Mutating an antibody Fv against a bacterial sigma 54 modulation/S30EA-like ribosomal protein

Target sequence: MRLIGIGMKIHVDGDARAQLREQFDAVMEELLFLEARDKIIMDPAVSVDLAAGDMEIEVAVHAETAEEGERIARREIERALEDAGKQSSHMHYVNSGNHSELLEPA

Starting Fv, numbered sequentially along each chain: VH: DVKLVESGGGLVKLGGSLKLSCAASGFTISSYFMSWVRQTPEKRLELVATIYRGSSYTYHPDTMKGRFTISRDNAKNTLYLQMSSLKSEDTALYYCARQSLELSGDFEYWGQGTTLTVSS VL: DVVMTQTPLSLPVSLGDPASISCRSSQSLLHFDGNSYLHWYLQKPGQSPKLLIYKASNRLSGVPDKFSGSGSGTDFTLKISRVEAEDQGVYFCSQIYQRPITFGGGTKLEIK

Modelled complex:
Amino acid sequence: MRLIGIGMKIHVDGDARAQLREQFDAVMEELLFLEARDKIIMDPAVSVDLAAGDMEIEVAVHAETAEEGERIARREIERALEDAGKQSSHMHYVNSGNHSELLEPA
Amino acid sequence: DVKLVESGGGLVKLGGSLKLSCAASGFTISSYFMSWVRQTPEKRLELVATIYRGSSYTYHPDTMKGRFTISRDNAKNTLYLQMSSLKSEDTALYYCARQSLELSGDFEYWGQGTTLTVSS
Amino acid sequence: DVVMTQTPLSLPVSLGDPASISCRSSQSLLHFDGNSYLHWYLQKPGQSPKLLIYKASNRLSGVPDKFSGSGSGTDFTLKISRVEAEDQGVYFCSQIYQRPITFGGGTKLEIK
Repeated sequence: MRLIGIGMKIHVDGDARAQLREQFDAVMEELLFLEARDKIIMDPAVSVDLAAGDMEIEVAVHAETAEEGERIARREIERALEDAGKQSSHMHYVNSGNHSELLEPA
Repeated sequence: DVKLVESGGGLVKLGGSLKLSCAASGFTISSYFMSWVRQTPEKRLELVATIYRGSSYTYHPDTMKGRFTISRDNAKNTLYLQMSSLKSEDTALYYCARQSLELSGDFEYWGQGTTLTVSS
Repeated sequence: DVVMTQTPLSLPVSLGDPASISCRSSQSLLHFDGNSYLHWYLQKPGQSPKLLIYKASNRLSGVPDKFSGSGSGTDFTLKISRVEAEDQGVYFCSQIYQRPITFGGGTKLEIK
């Protein structure tokens, strides 16, 4: 098992951009809840580009390969996005890219 | 030597305000998810608020929203619950609790509780 | 919110007899990792709650093996193989599948 950093970039629907800060907070709150619950994802971070309507979600996971890590992270991030939509204005989004990086142990 | 000690409870009139405190020792409160959980006279347990580790994020159930605010003072290693617009249904024993980092987010440490009574 | 329904509310038992407590959730607590996020707590008289079982069936270190949890999804059971005086108190189930964390109404276990 290795520690792998996974980033997932999403584009939020233009109609929903007015609430992007609230949606950012809702997503971060769900990621923190899931980290505390099961530690499948770790060290979550979210960044936003308000003008473009883009959000990037970064987590760390334990996996054997980058492909496995991306699958694990995507499922947990998608759960967080779904649950965040239940707690704020419904968010419509499209995944616009993933990336991964091998992290060294601290 | 994890220890949580709640204080600040008492008798308060309807519509009143009160601030509860929870002094933590044996760990750094900012490193953990911390919650207030209350126990009603009927013995029901209810989550009141959570403050997330790394501290800018909080959660309050809809029934508490706008009336209760969780916060902490890292220098004093103390958790707070500011309560306002108190109703009779807020009468309860209020616990401070720490969530596990290693198991499954369970409430692994609880204080002794502090009692709030809301009277007319 | 996920509603947790616990039965019975009161459970008088004879010393040495088995006991069984039921907990049902209004929606599945089964996560894609294969775990059901259901915990059991015991609150002894005059004490705060203490965790017994996490993720439906896992005993916390130091909890006697007479306690066992089972179930998945929406239906869960806590069993005590032989009840002793120190097992008296109120048993709560709790879900941490989604926010807010919610608790069952409690089952008071007493020696009759």

Every structure and outcome here reflects a computer model's picture of the interface, and none comes from an experiment.

The first mutant pairs L:Phe32→Asp with L:Asp33→Pro in CDR-L1 (L: marks the light chain, H: the heavy, and target residues have no prefix). In the parent, the best design so far, L:Phe32 lies against the target's Arg75 and Glu76, while L:Asp33 touches Ile40 near the like-charged Asp38. The pair is predicted to be tolerated, without gain, so the parent stays. L:Asp32 forms a salt bridge with Arg75 and L:Pro33 makes no lasting contact, so charge pairing may offset the lost packing.

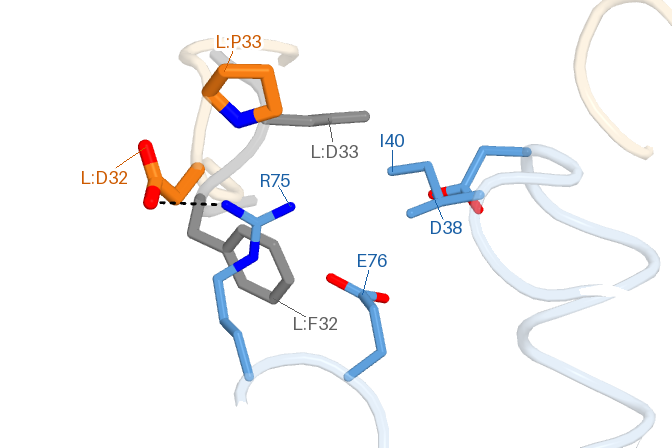
L:Phe32→Asp and L:Asp33→Pro, old side chains gray and new ones orange, with target Asp38, Ile40, Arg75 and Glu76 in blue. Throughout, dashed lines are the polar contacts of just the one model drawn; the text follows the consensus of the predictions, so the two can differ.

Next come H:Tyr57→Ile and H:Ser104→Gly. The CDR-H2 tyrosine hydrogen-bonds to Asp25 and rests on Asp25, Met28, Glu29 and Leu32; the CDR-H3 serine grazes Ala36 and Arg37. The calculation strongly disfavors this mutant and cannot place it reliably. Isoleucine lacks tyrosine's reach and hydroxyl, but glycine could also loosen its loop.

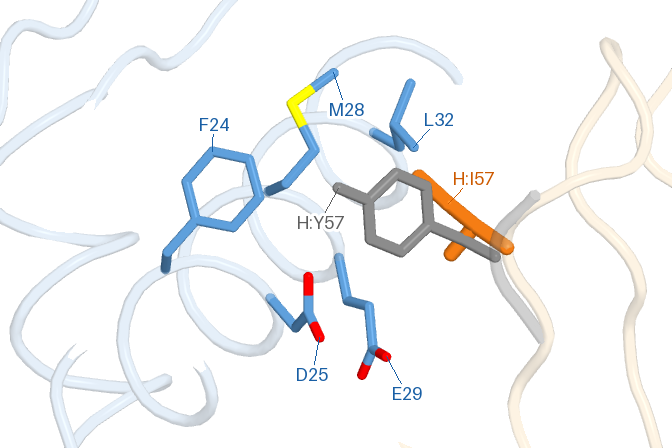
H:Tyr57→Ile overlaid on the parent's pose, near target Asp25, Met28, Glu29 and Leu32.

L:Phe32→Leu alone replaces the ring lying on Arg75 and Glu76. It is predicted to be severely damaging, with no dependable pose. Leucine perhaps fails because it offers Arg75 neither an aromatic face nor a negative charge.

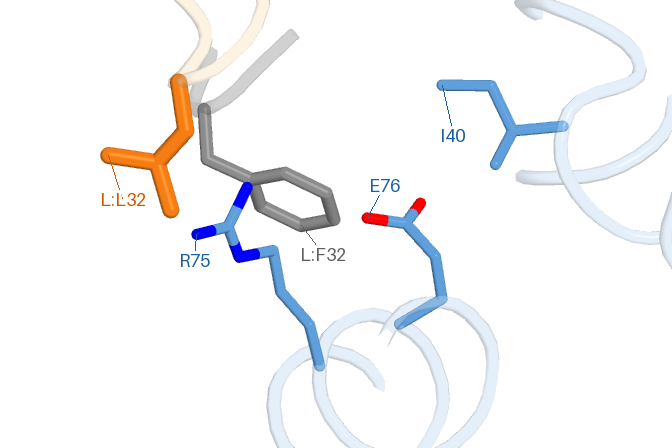
L:Phe32→Leu beside target Ile40, Arg75 and Glu76.

H:Tyr57→Val changes the residue spanning Asp25 to Leu32, and L:Tyr97→Phe alters a CDR-L3 residue that leans on Arg79 and hydrogen-bonds through its backbone to Arg37 and Arg79. The mutant comes out far behind in the prediction, its placement uncertain. Phenylalanine keeps both ring and backbone, so the short valine is the likelier culprit, though neither is tested alone.

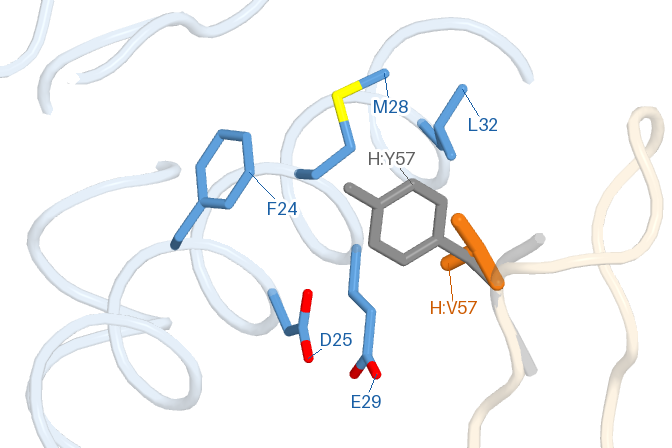
H:Tyr57→Val near target Asp25, Met28, Glu29 and Leu32.

L:Phe32→Met is combined with L:Arg99→Leu. Besides the ring on Arg75 and Glu76, this removes a CDR-L3 arginine that forms salt bridges with Glu29 and Glu30, touches Phe33 and hydrogen-bonds to Gln87. The result is inferior by the score, and its pose is unsettled. Losing the ring, the charge or both could be responsible.

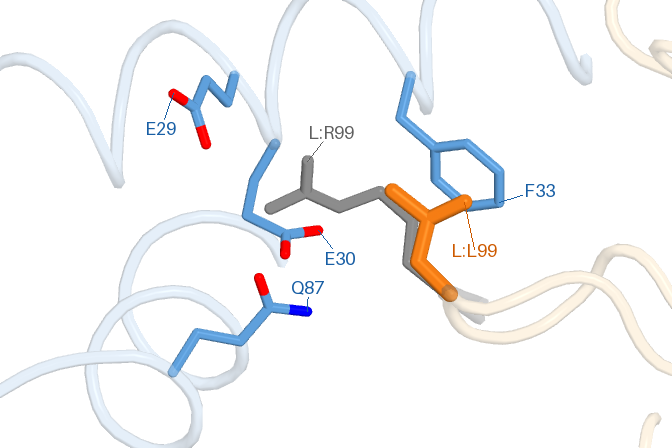
L:Arg99→Leu overlaid on the parent's pose, near target Glu29, Glu30, Phe33 and Gln87.

H:Tyr52→Arg replaces a CDR-H2 ring resting on Glu29 and Leu32. The prediction puts it far behind and finds no trustworthy pose. Although arginine could in principle pair with Glu29, this partly nonpolar patch seems to suit a ring better.

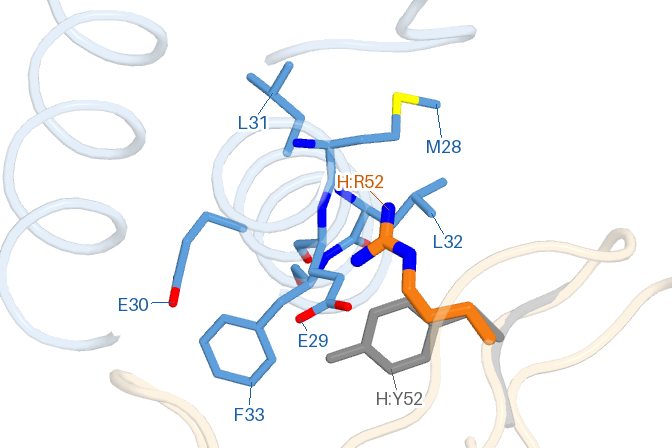
H:Tyr52→Arg overlaid on the parent's pose, near target Glu29, Leu32 and Phe33.

L:His31→Asn changes a CDR-L1 residue that touches Arg37 and hydrogen-bonds to Arg37, Glu76 and Arg79. It is predicted to be advantageous, and this mutant becomes the parent. L:Asn31 keeps only the bond to Arg37, while neighboring L:Phe32 now reaches Ile40. The smaller side chain may let the loop settle better, although the contacts do not fully explain the gain.

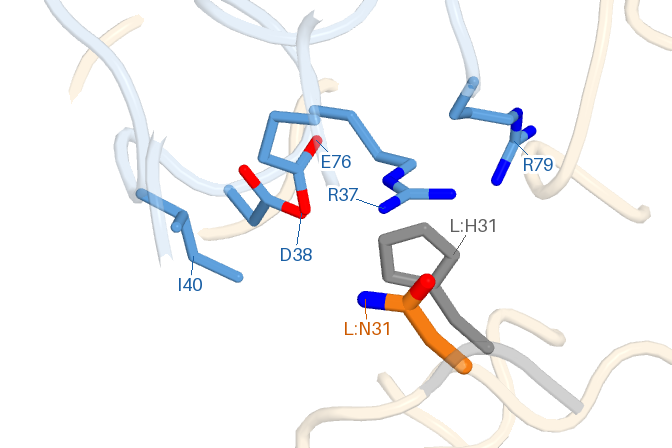
L:His31→Asn among target Arg37, Asp38, Ile40, Glu76 and Arg79.

L:Asn31→Thr and L:Phe32→Gln then replace both the residue bonded to Arg37 and the ring covering Ile40, Arg75 and Glu76. This mutant is heavily disfavored by the calculation, which leaves its position in doubt. Threonine may not reach Arg37, and glutamine is neither aromatic nor acidic; their effects cannot be separated.

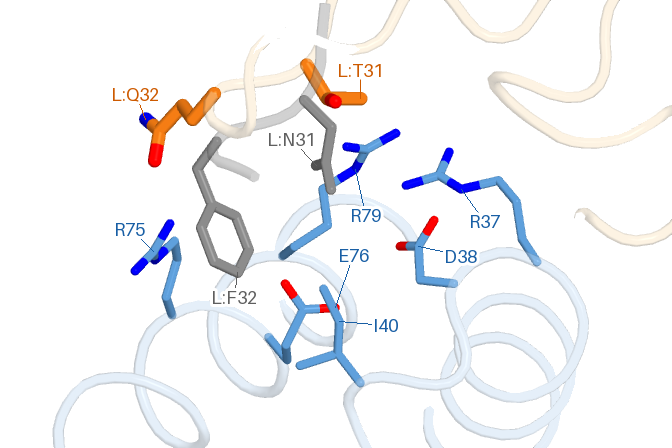
L:Asn31→Thr and L:Phe32→Gln near target Arg37, Ile40, Arg75 and Glu76.

H:Thr58→Pro in CDR-H2 and H:Leu101→Phe in CDR-H3 alter residues that only brush Glu29 and Lys39, respectively. The mutant is level with the parent by the score and is not kept. The proline stays peripheral and the phenylalanine meets Ala36, while H:Tyr57 loses Met28. These edge positions appear to have some freedom.

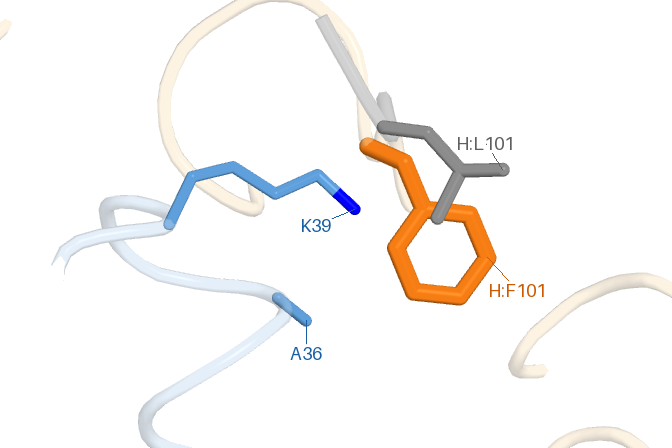
H:Leu101→Phe beside target Ala36 and Lys39.

L:Arg99→Gln neutralizes the side chain that touches Phe33 and pairs with Glu29 and Glu30. The calculation finds it highly damaging. Glutamine retains only Phe33, and two distant hydrogen bonds also vanish: H:Tyr57 to Asp25, and the backbone link from H:Gly105 to Ala36. In this parent, the salt bridges seem to steady the wider interface.

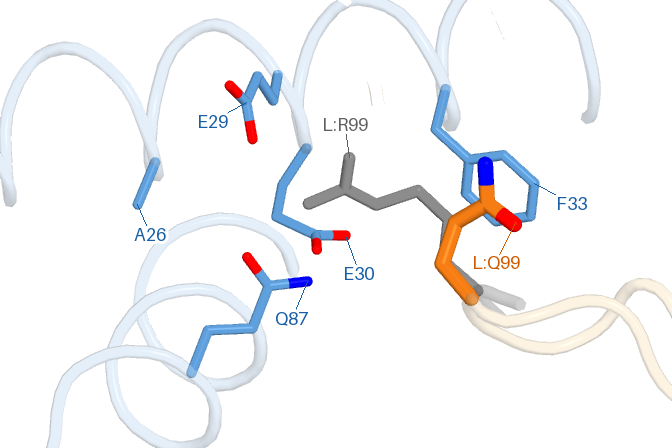
L:Arg99→Gln near target Glu29, Glu30 and Phe33.

L:Tyr37→Arg replaces a CDR-L1 ring lying on the target's Arg37 and Asp38. It is far inferior by the score and yields no convincing pose. Any attraction to Asp38 is plausibly outweighed by lost ring packing and repulsion from Arg37.

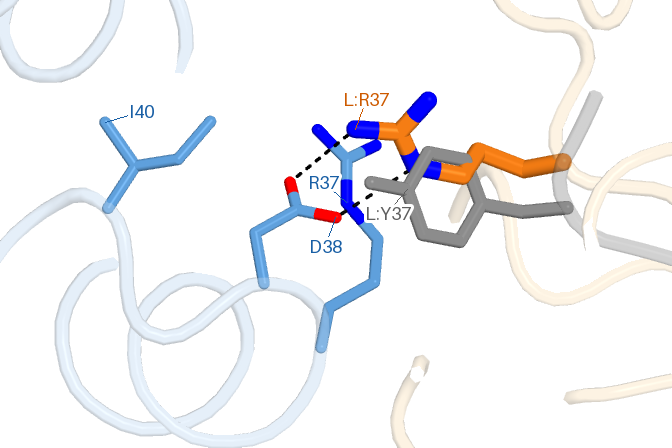
L:Tyr37→Arg beside target Arg37, Asp38 and Ile40.

H:Ser55→Gly, at a CDR-H2 position that skims Leu32, accompanies L:Phe32→Ile, at the ring on Ile40, Arg75 and Glu76. The mutant falls well behind in the prediction, without a reliable placement. This echoes the leucine result at L:Phe32, though the glycine may contribute.

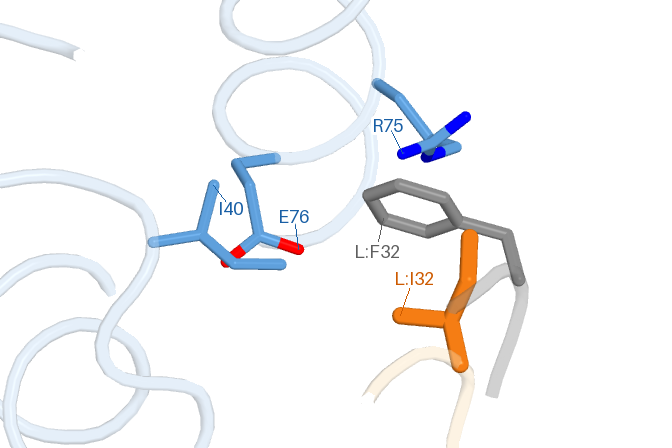
L:Phe32→Ile near target Ile40, Arg75 and Glu76.

H:Gly105→Leu is now combined with L:Arg99→Gln. The CDR-H3 glycine makes a backbone hydrogen bond to Ala36, and the arginine still pairs with Glu29 and Glu30. The calculation favors this mutant, which becomes the parent. H:Leu105 sits against Phe33, Ala36 and Arg37, L:Gln99 touches Phe33, and H:Phe33 shifts from Leu32 onto the target's Phe33. The salt bridges and the H:Tyr57 bond to Asp25 are gone. Because the glutamine alone does so poorly, the leucine accounts for the rescue, probably by completing a nonpolar cluster around target Phe33. Whether glutamine helps alongside it is untested.

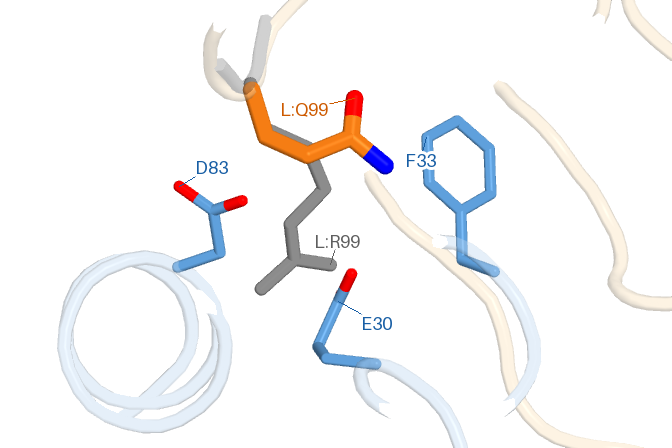
L:Arg99→Gln with the old binder overlaid on the new pose, near target Glu30, Phe33 and Asp83.

L:Gln99→His changes a residue whose only partner is now Phe33. It is predicted to be tolerated but no better, so glutamine stays. Histidine keeps that contact while L:Ile96 loses its own with Phe33, suggesting that either polar side chain can border the cluster.

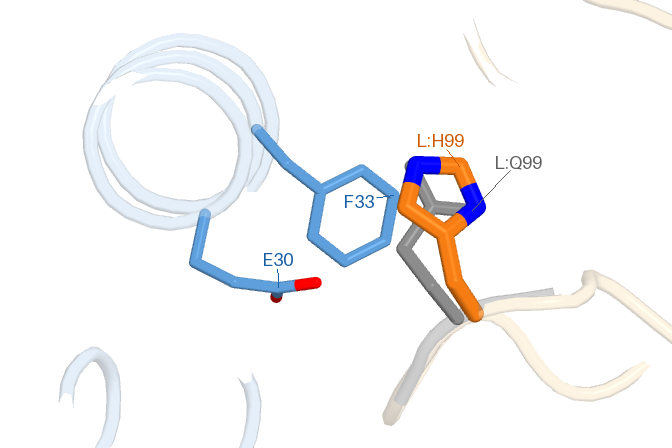
L:Gln99→His with the old binder overlaid on the new pose, beside target Glu30 and Phe33.

H:Tyr52→Phe and H:Tyr57→Met replace two tyrosines that both touch Glu29, the former also meeting Phe33. The mutant is markedly inferior by the score and has no secure pose. Both hydroxyls disappear beside an acidic surface, which may matter, but the parent's contacts show no hydrogen bond from either.

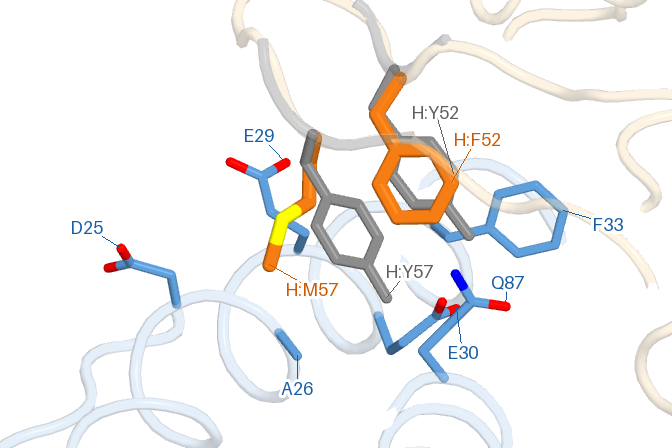
H:Tyr52→Phe and H:Tyr57→Met overlaid on the parent's pose, near target Asp25, Glu29 and Phe33.

H:Tyr57→Arg and H:Leu105→Phe change the tyrosine on Glu29 and the leucine on Phe33, Ala36 and Arg37. The mutant comes out even in the prediction, and the parent is retained. H:Arg57 forms a salt bridge with Asp25 and touches Met28, while H:Phe105 keeps the leucine's partners. L:Gln99 gains a hydrogen bond to Glu30, but H:Ser104 loses one to the Arg37 backbone and H:Phe33 leaves target Phe33. Gains and losses apparently cancel.

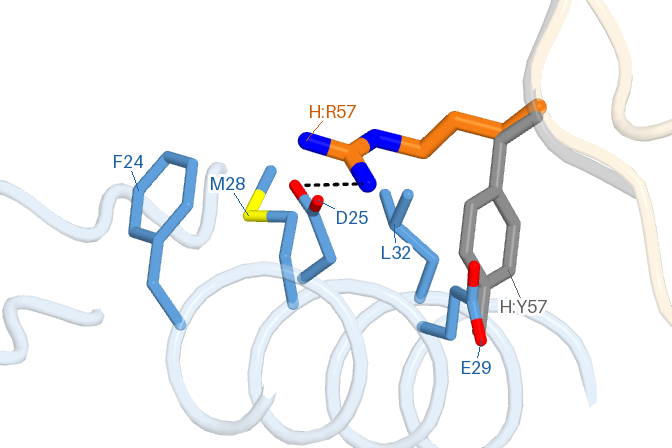
H:Tyr57→Arg with the old binder overlaid on the new pose, near target Asp25, Met28 and Glu29.

The best design overall carries L:His31→Asn, H:Gly105→Leu and L:Arg99→Gln. It is far superior to the start by the score, and its interface is predicted with moderate confidence.

Final Fv: VH: DVKLVESGGGLVKLGGSLKLSCAASGFTISSYFMSWVRQTPEKRLELVATIYRGSSYTYHPDTMKGRFTISRDNAKNTLYLQMSSLKSEDTALYYCARQSLELSLDFEYWGQGTTLTVSS VL: DVVMTQTPLSLPVSLGDPASISCRSSQSLLNFDGNSYLHWYLQKPGQSPKLLIYKASNRLSGVPDKFSGSGSGTDFTLKISRVEAEDQGVYFCSQIYQQPITFGGGTKLEIK

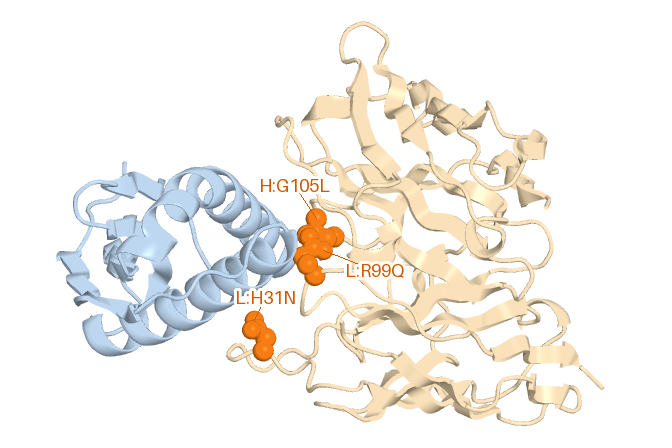
The whole final complex, target pale blue and binder pale orange, with side chains that differ from the start as orange spheres.

The predictions favor a binder that covers the helical patch formed by the target's Phe33, Ala36 and Arg37 with nonpolar side chains. Leucine at H:105 does this, with phenylalanine a possible alternative, supported by H:Phe33, H:Tyr52, L:Ile96 and L:Ile101. With that leucine present, glutamine or histidine serves at L:99; with glycine there instead, the arginine that pairs with Glu29 and Glu30 should stay. Nearby, H:Ser104 and L:Tyr97 hydrogen-bond to Arg37, and the CDR-H3 backbone bonds to Lys39.

Around this center, the calculations prefer asparagine to histidine at L:31, and aromatic rings at H:52, L:32 and L:37. L:Phe32 covers Ile40, Ile72, Arg75 and Glu76, and its only tolerated replacement is aspartate, tested with L:Pro33. H:57 appears to suit a long side chain with a polar tip, tyrosine or arginine, facing Asp25 and Glu29. The predictions argue against arginine at H:52 or L:37, against aliphatic residues at L:32 and, on the evidence of double mutants only, against purely nonpolar residues at H:57.